# Binder Variants Against a Variovorax PAAR Domain-Containing Protein

The target was a PAAR domain-containing protein from Variovorax.

Target sequence: MGEILPIIRLGDKTTHGGTVVEAFPAARADVYGIPPAGLGHLTICPLHPGPHRIAEGVSSFTIDGIPVALQGMATTCGAALIPSQLSATVERVGTATIADSHAYHLNHAGHWHPGPAPRFLHDEQFLLQDKRTGRPLVNVAYQIKSEAGEITSGVTDSEGKTLRVKTIAPEQLVLSLIHQGVKK

Starting minibinder sequence: QEEHEEEERLPGLVVRIRSRIYRDGRLVNDETVAIDFSDRPFAANGTLTFVFERDANGRPRPVAQ

This is the structural model for those sequences.
């Protein structure tokens, strides 16, 4: 019987202080409200410049043919994945590696598909500032729509920043700032 | 900060865009573009929409309206 391990999800950390920043589409899979991540999905590492990827996945448990990542599996920069939840688990029967996943790539909609990996990744973040004071515009509601139709929504953080938007082509972005009145 | 204090003076908005481009997993461009929308004041309510195209190098810039 193989080891029973927690599923890795979007936002999970790595032993290098990194973060899992890509996952299966939420419409395809959900683990307590957060989509799981799998082999080849993108990670960011503060110790190793540039994007890295989940380098392992359990070959016996796949979503759309892509092995799901579990606690302790490696990234391409040598980090180990750290789960944020311990209840949704999978028995590790077989391990696929990134070399086995080179036939999959991120498409324009941000989903893994068979075929050669795209050469480019674009990563954009907006910062909203009051021109007069230089201070960030905090808690401003926004929506960012990509040319491919992906929508990222939220409110600006304490530094006036939006969530990051990632595309594999230089897509047009539409930023909408939406002030919804909780009356003050 | 109460926005009512300076209501006859329209606040200016600067949108900064941190743009990173990776080629084959390597960072090849990392720059911030600041776009000054001071002639389009940020209203206390409603929706402001900004369209950003990419130039030949993939850098964001606003669409002329």
């Amino acid at each position: 019987m193989g080891e029973i391990l927690p599923i890795i999800r979007l936002g999970d950390k790595t032993t290098h202080g990194g973060t899992v920043v890509e996952a299966f589409p939420a419409a395809r899979a959900d683990v307590y409200g957060i989509p799981p991540a799998g082999l080849g999905h993108l990670t960011i590492c503060p110790l190793h410049p540039g994007p890295h990827r989940i380098a392992e996945g359990v070959s016996s448990f796949t979503i759309d043919g892509i092995p799901v990542a579990l606690q302790g599996m490696a990234t391409t920069c040598g980090a180990a994945l750290i789960p944020s939840q311990l209840s949704a688990t999978v028995e590790r029967v077989g391990t696929a590696t990134i070399a086995d996943s080179h036939a999959y790539h991120l498409n324009h909609a941000g989903h893994w598909h068979p075929g050669p990996a795209p050469r480019f990744l674009h990563d954009e973040q907006f910062l909203l500032q009051d021109k007069r004071t230089g201070r960030p515009l905090v808690n401003v509601a926004y929506q960012i729509k990509s040319e491919a139709g992906e929508i990222t929504s939220g409110v600006t953080d304490s530094e006036g920043k939006t969530l990051r938007v990632k595309t594999i082509a230089p897509e047009q972005l539409v930023l909408s700032l939406i002030h919804q009145g909780v009356k003050k | 900060q109460e926005e009512h204090e300076e209501e006859e003076r329209l606040p200016g908005l600067v949108v900064r865009i941190r743009s990173r481009i990776y080629r084959d997993g390597r960072l090849v461009n990392d720059e911030t573009v600041a776009i000054d929308f001071s002639d389009r004041p940020f209203a206390a309510n409603g929706t402001l929409t900004f369209v950003f195209e990419r130039d030949a190098n993939g850098r964001p810039r606003p669409v002329a309206q």

All structures, and all judgments of whether an edit raised, lowered or preserved binding, were computed rather than measured.

## 1. I17->S/L27->S

The starting design was the first template, the running best against which variants were compared. Its I17, in strand 2, rested against target F126, while L27, in strand 3, had no lasting contact. With these edits, binding would probably be severely compromised. No reliable pose emerged. Serine may have removed hydrophobic support for F126, although neither edit was tested alone.

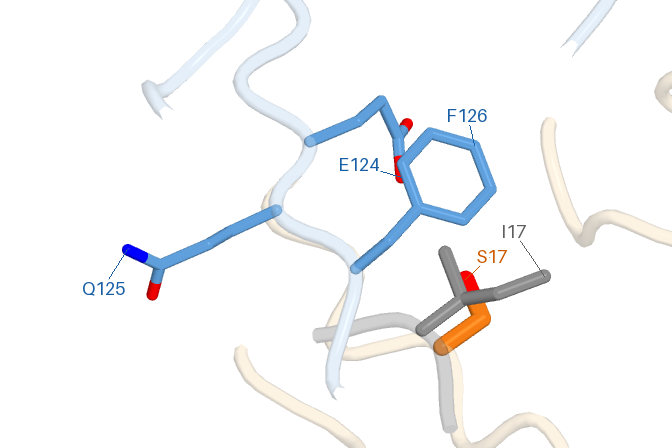
Close-up of I17->S overlaid on the template's pose, with the old side chain gray, the new one orange and target E124, Q125 and F126 blue. Dashes in these pictures mark polar contacts in a single prediction; the text counts only contacts that most of the models share.

## 2. L27->S/N29->F/E31->I

None of these strand 3 residues had consistently touched the target. On this prediction, the edits made binding much stronger, and the variant became the template.

The pose shifted. Binder S27, F29, I31 and V33 formed a ladder of backbone hydrogen bonds along target L121 to L127, while contacts from binder G12, V14 and V15 disappeared. Binder F29 lay against target E124, I31 covered target F126, and D30 formed a salt bridge with target R164. Strand 3 had apparently replaced strand 2 as the pairing edge, perhaps helped by its new hydrophobic side chains.

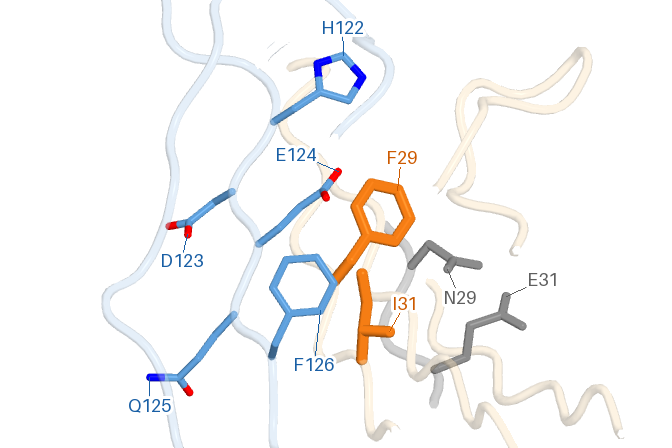
N29->F/E31->I beside target H122 to F126, with the earlier binder overlaid on the variant's pose.

## 3. F42->M/L48->M/F50->Y

Binder loop residue F42 grazed target H179. In strand 4, L48 leaned on target L177 and H179, and F50 on target L175 and L177. The change sharply decreased predicted affinity. Although M42 reached target H179 and the strand's backbone bonds survived, M48 lost its packing and Y50 lost side-chain contact with target L175. A flexible methionine and a polar hydroxyl may have suited this leucine patch poorly.

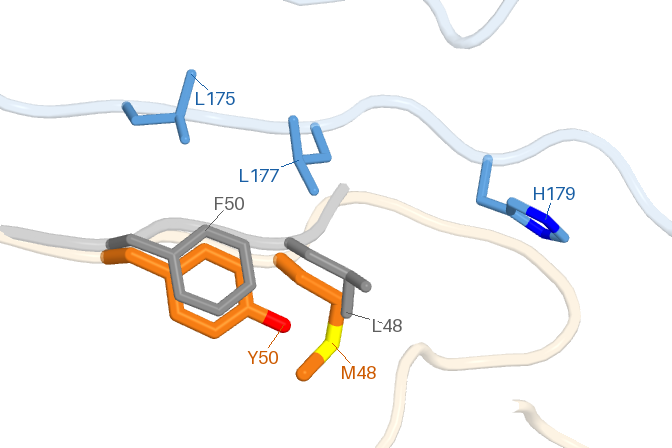
F50->Y/L48->M with target L175, L177 and H179.

## 4. S27->G/I31->L/F42->W

Binder S27 and I31 belonged to the backbone ladder, I31 also covered target F126, and F42 skimmed target H179. These edits would probably impair binding greatly. The pose moved, and although W42 settled against target L177 and H179, neither G27 nor L31 held a contact. Glycine is flexible and leucine favors strands less than isoleucine, so the pairing edge may have loosened.

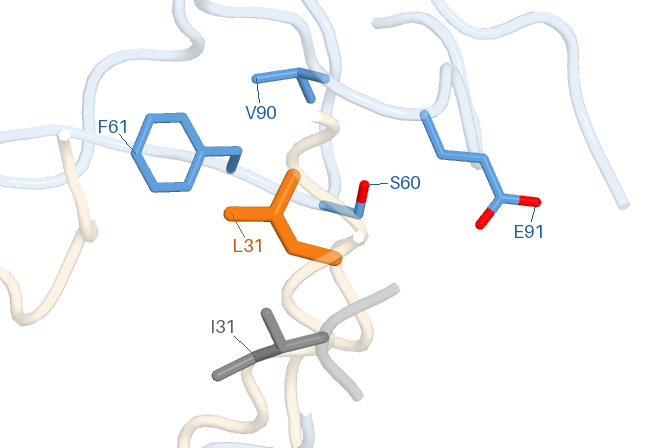
I31->L with target S60, F61, V90 and E91, the earlier binder overlaid on the variant's pose.

## 5. G12->P/S38->N/G46->S

All three sat in binder loops: G12 brushed target K131, S38 hydrogen-bonded to target R132, and G46 paired its backbone with target H179. Binding was predicted to become much weaker, and no dependable pose was found. Replacing two glycines, one with rigid proline, may have strained the loops, but the responsible edit could not be identified.

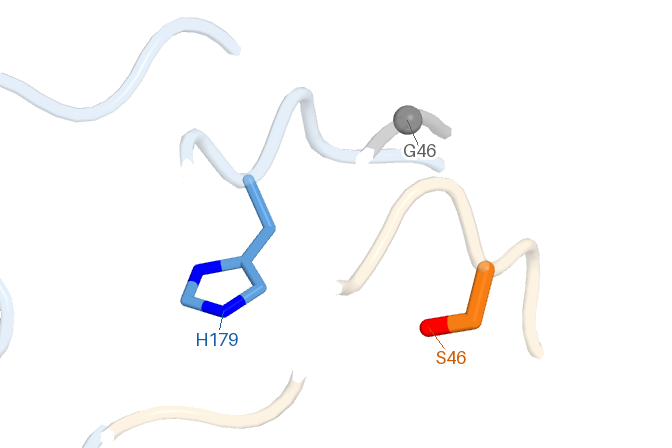
G46->S near target H179, overlaid on the template's pose.

## 6. G46->E/E53->K

Binder G46 bonded to the backbone of target H179, and E53, in strand 4, lightly touched target Q172. The change left computed affinity essentially unaltered, and the template was retained. E46 kept the backbone bond, K53 lay against target Q172, and binder F42 gained contact with target V140 and I178. Position 46 evidently did not require glycine, plausibly because its contact ran through the main chain.

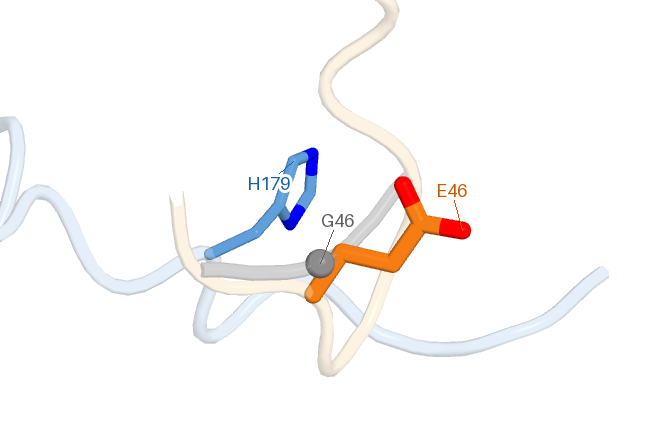
G46->E beside target H179.

## 7. F37->S/L48->I/V51->I

Binder loop residue F37 nestled against target D130, L137 and H179. L48 touched target L177 and H179, and V51, in the same strand, met target Q172 and V174. With these replacements, binding would probably suffer badly. S37 hydrogen-bonded to target D130 but no longer reached L137 or H179, I48 lost its packing on target L177, and I51 kept valine's partners. The new polar bond seemingly could not repay the lost hydrophobic cover.

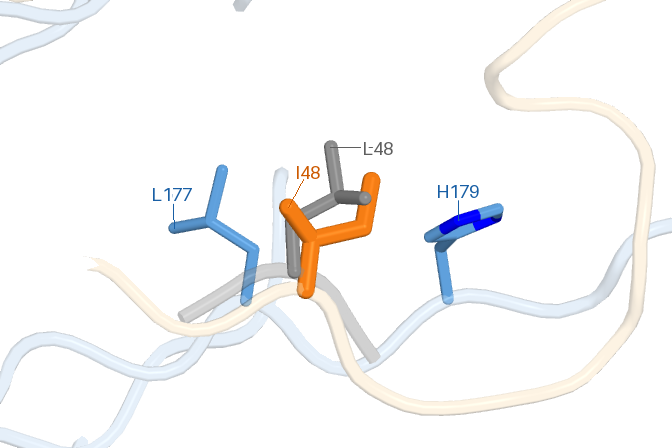
L48->I with target L177 and H179.

## 8. S27->D/T49->I

Binder S27 paired with the backbones of target L121 and D123, and T49, in strand 4, hydrogen-bonded to target S176. On this prediction, the edits made binding weaker. D27 kept only the bond to target D123, and I49 merely grazed target V174 to S176. Aspartate is a poor strand former and may have been unwelcome near acidic D123, while isoleucine lacked threonine's hydroxyl.

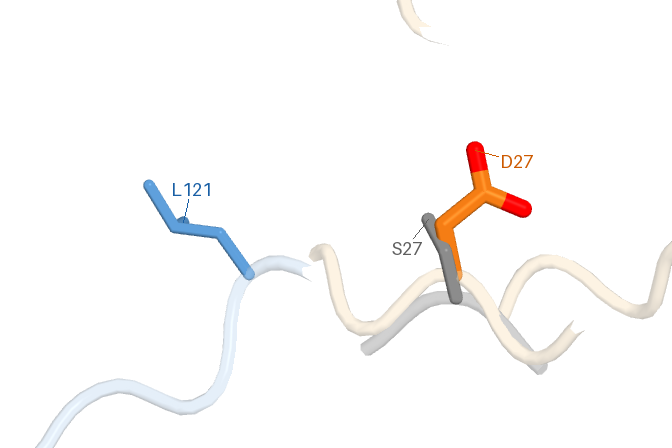
S27->D near target L121, with the earlier binder overlaid on the variant's pose.

## 9. R26->H/V33->F/F50->D

In binder strand 3, R26 skimmed target F120 and L121, while V33 paired with target L127 and Q129 and touched L128. Binder F50 covered target L175 and L177. Modelled affinity fell steeply, and no credible pose remained. A charge among the leucines was a likely liability, and phenylalanine may have been too bulky at position 33.

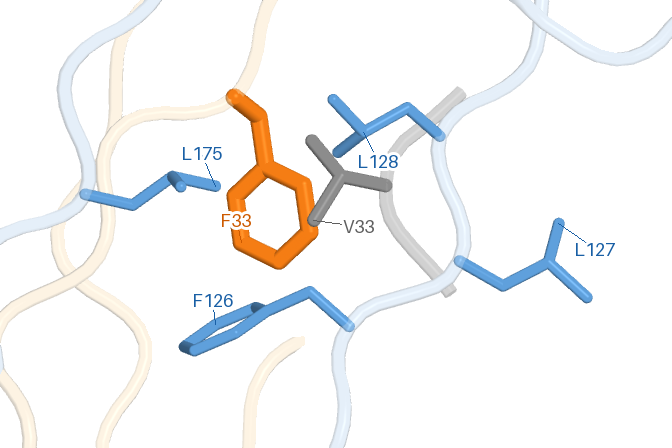
V33->F with target F126, L127, L128 and L175, overlaid on the template's pose.

## 10. A34->V/T47->R

Binder A34, in strand 3, touched target K131, and T47, in strand 4, barely reached target S176 to I178. These edits would probably improve binding, and the variant became the template.

V34 contacted both target Q129 and K131. R47 hydrogen-bonded to target Q143 and lay along I178, which binder F42 now also touched. Valine's strand preference and arginine's reach may both have helped, extending the interface while preserving its backbone pairing.

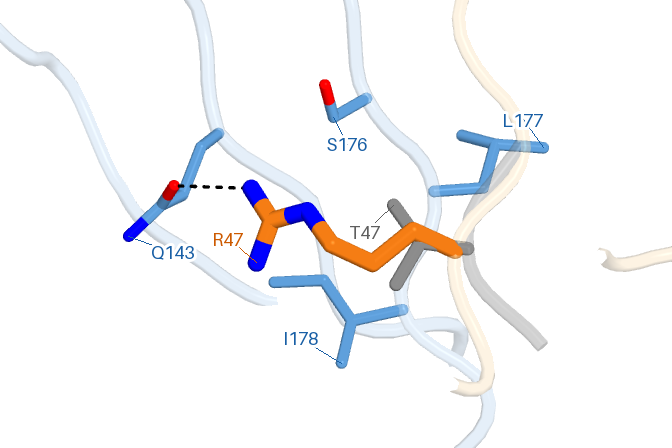
T47->R with target Q143, S176, L177 and I178.

## 11. T32->L/F42->T/G58->S

Binder T32, in strand 3, rested on target Q129, F42 spanned target L177, I178 and H179, and G58, in strand 5, brushed target P170. Binding was predicted to weaken. L32 switched to target L127 and S58 leaned on target P170, but T42 made no lasting contact. Threonine was probably too short to replace the aromatic ring.

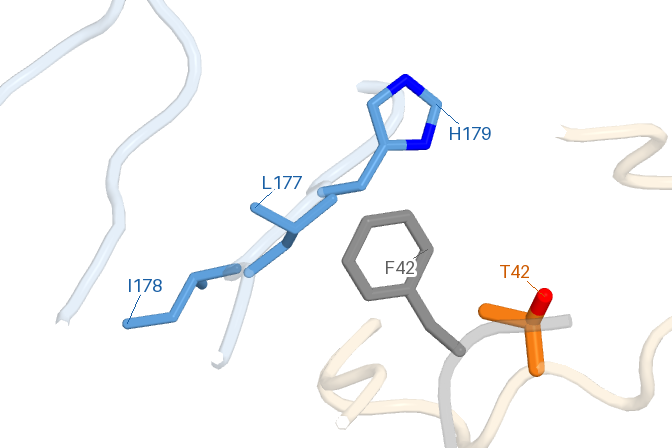
F42->T with target L177, I178 and H179.

## 12. F42->Q/L48->M

Binder F42 covered target L177 to H179, and L48 bonded to the backbone of target L177. The change decreased predicted affinity. M48 preserved that bond, but Q42 only grazed target H179. As with threonine, a polar residue at position 42 gave up the packing, which was a likely cause, although methionine may have contributed.

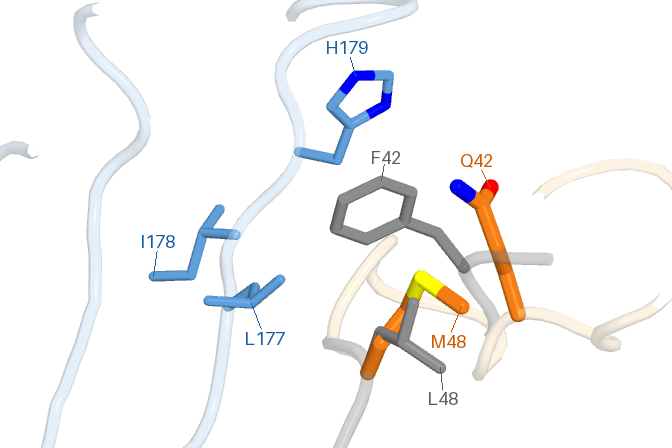
F42->Q/L48->M with target L177, I178 and H179.

## 13. D36->V/T49->M

Binder loop residue D36 lay against target K131, and T49 hydrogen-bonded to target S176. With these edits, binding would probably be heavily compromised. The complex had no trustworthy pose. Both edits removed polar groups beside polar partners, a possible explanation that echoed the earlier loss of the hydroxyl at position 49.

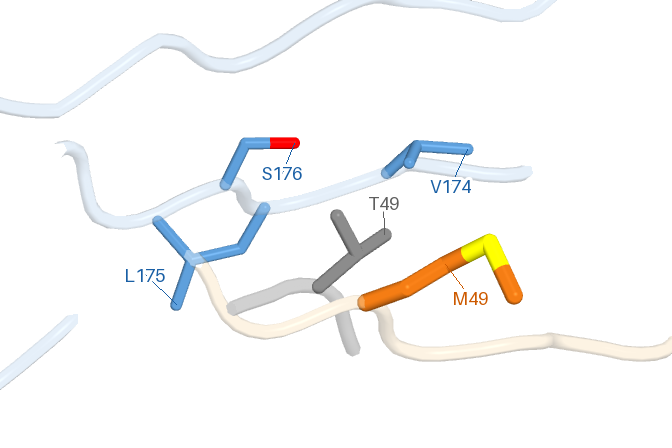
T49->M with target V174, L175 and S176, overlaid on the template's pose.

## 14. D30->A/L48->H/F52->Y

Binder D30 formed the salt bridge with target R164, and L48 paired with target L177. F52, in strand 4, paired with target L173 and packed against F126 and L175. On this prediction, the edits made binding far weaker. The binder repositioned: A30 now bonded to the backbones of target E171 and L173, while H48 and Y52 lost their contacts and S27 left the ladder. Removing the charge pair while adding polarity to the hydrophobic face may have undone the strand alignment.

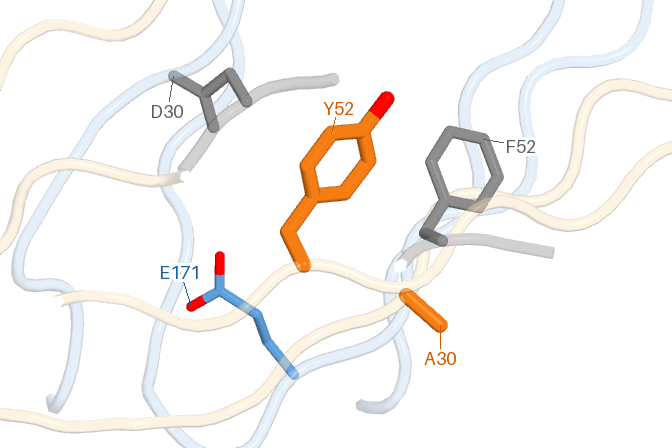
F52->Y/D30->A with target E171, the earlier binder overlaid on the variant's pose.

## 15. F50->T/E53->D

Binder F50 paired with target L175 and covered L177, while E53 lightly touched target Q172. The change greatly decreased computed affinity. T50 kept the backbone bond but lost the packing, and binder R47 lost its bond to target Q143. D53 gained a hydrogen bond to target Q172, apparently too little to offset the missing ring.

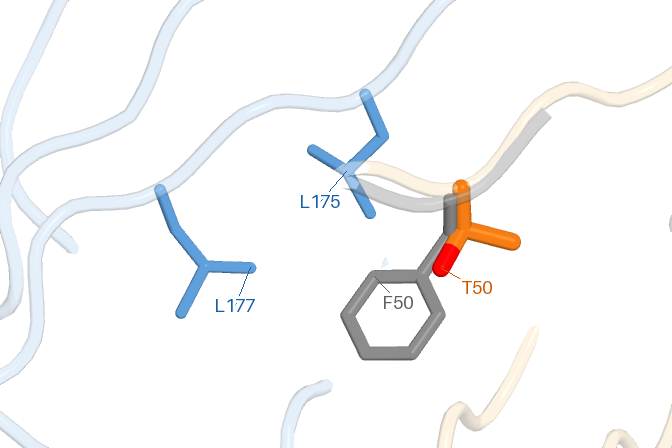
F50->T with target L175 and L177.

## The resulting design

Variant 10 was the best overall, carrying L27->S/N29->F/E31->I/A34->V/T47->R. It was predicted to bind much better than the starting design, through a confidently modelled interface.

Final sequence: QEEHEEEERLPGLVVRIRSRIYRDGRSVFDITVVIDFSDRPFAANGRLTFVFERDANGRPRPVAQ

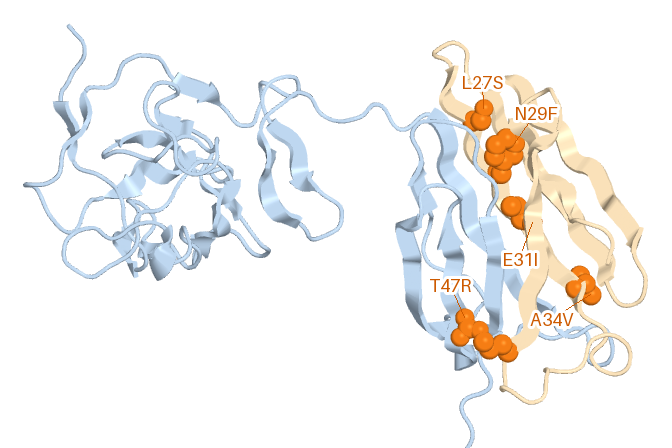
The whole final complex, with the target pale blue, the binder pale orange and side chains that differ from the start as orange spheres.

## What the predictions favored

The predictions favored backbone pairing along two target segments: binder positions 27 to 35 against target L121 to K131, and binder positions 46 to 52 against target H179 to L173. The first edge worked with S27 and the strand-forming F29, I31, V33 and V34.

Hydrophobic side chains accompanied this pairing. Binder I31 and F52 covered target F126, F37 met target L137, and F42 and F50 shared target L177. Every variant that replaced one of these, or binder L48, was predicted to bind worse, although always alongside other edits.

Polar groups were favored where they had a partner: binder D30 with target R164, R54 with target E124, R47 with target Q143, and T49 with target S176. Binder positions 46 and 53 tolerated glutamate and lysine, respectively. The predictions argued against shrinking the aromatic residues or making them polar, placing glycine or aspartate at position 27, and removing the hydroxyl at position 49.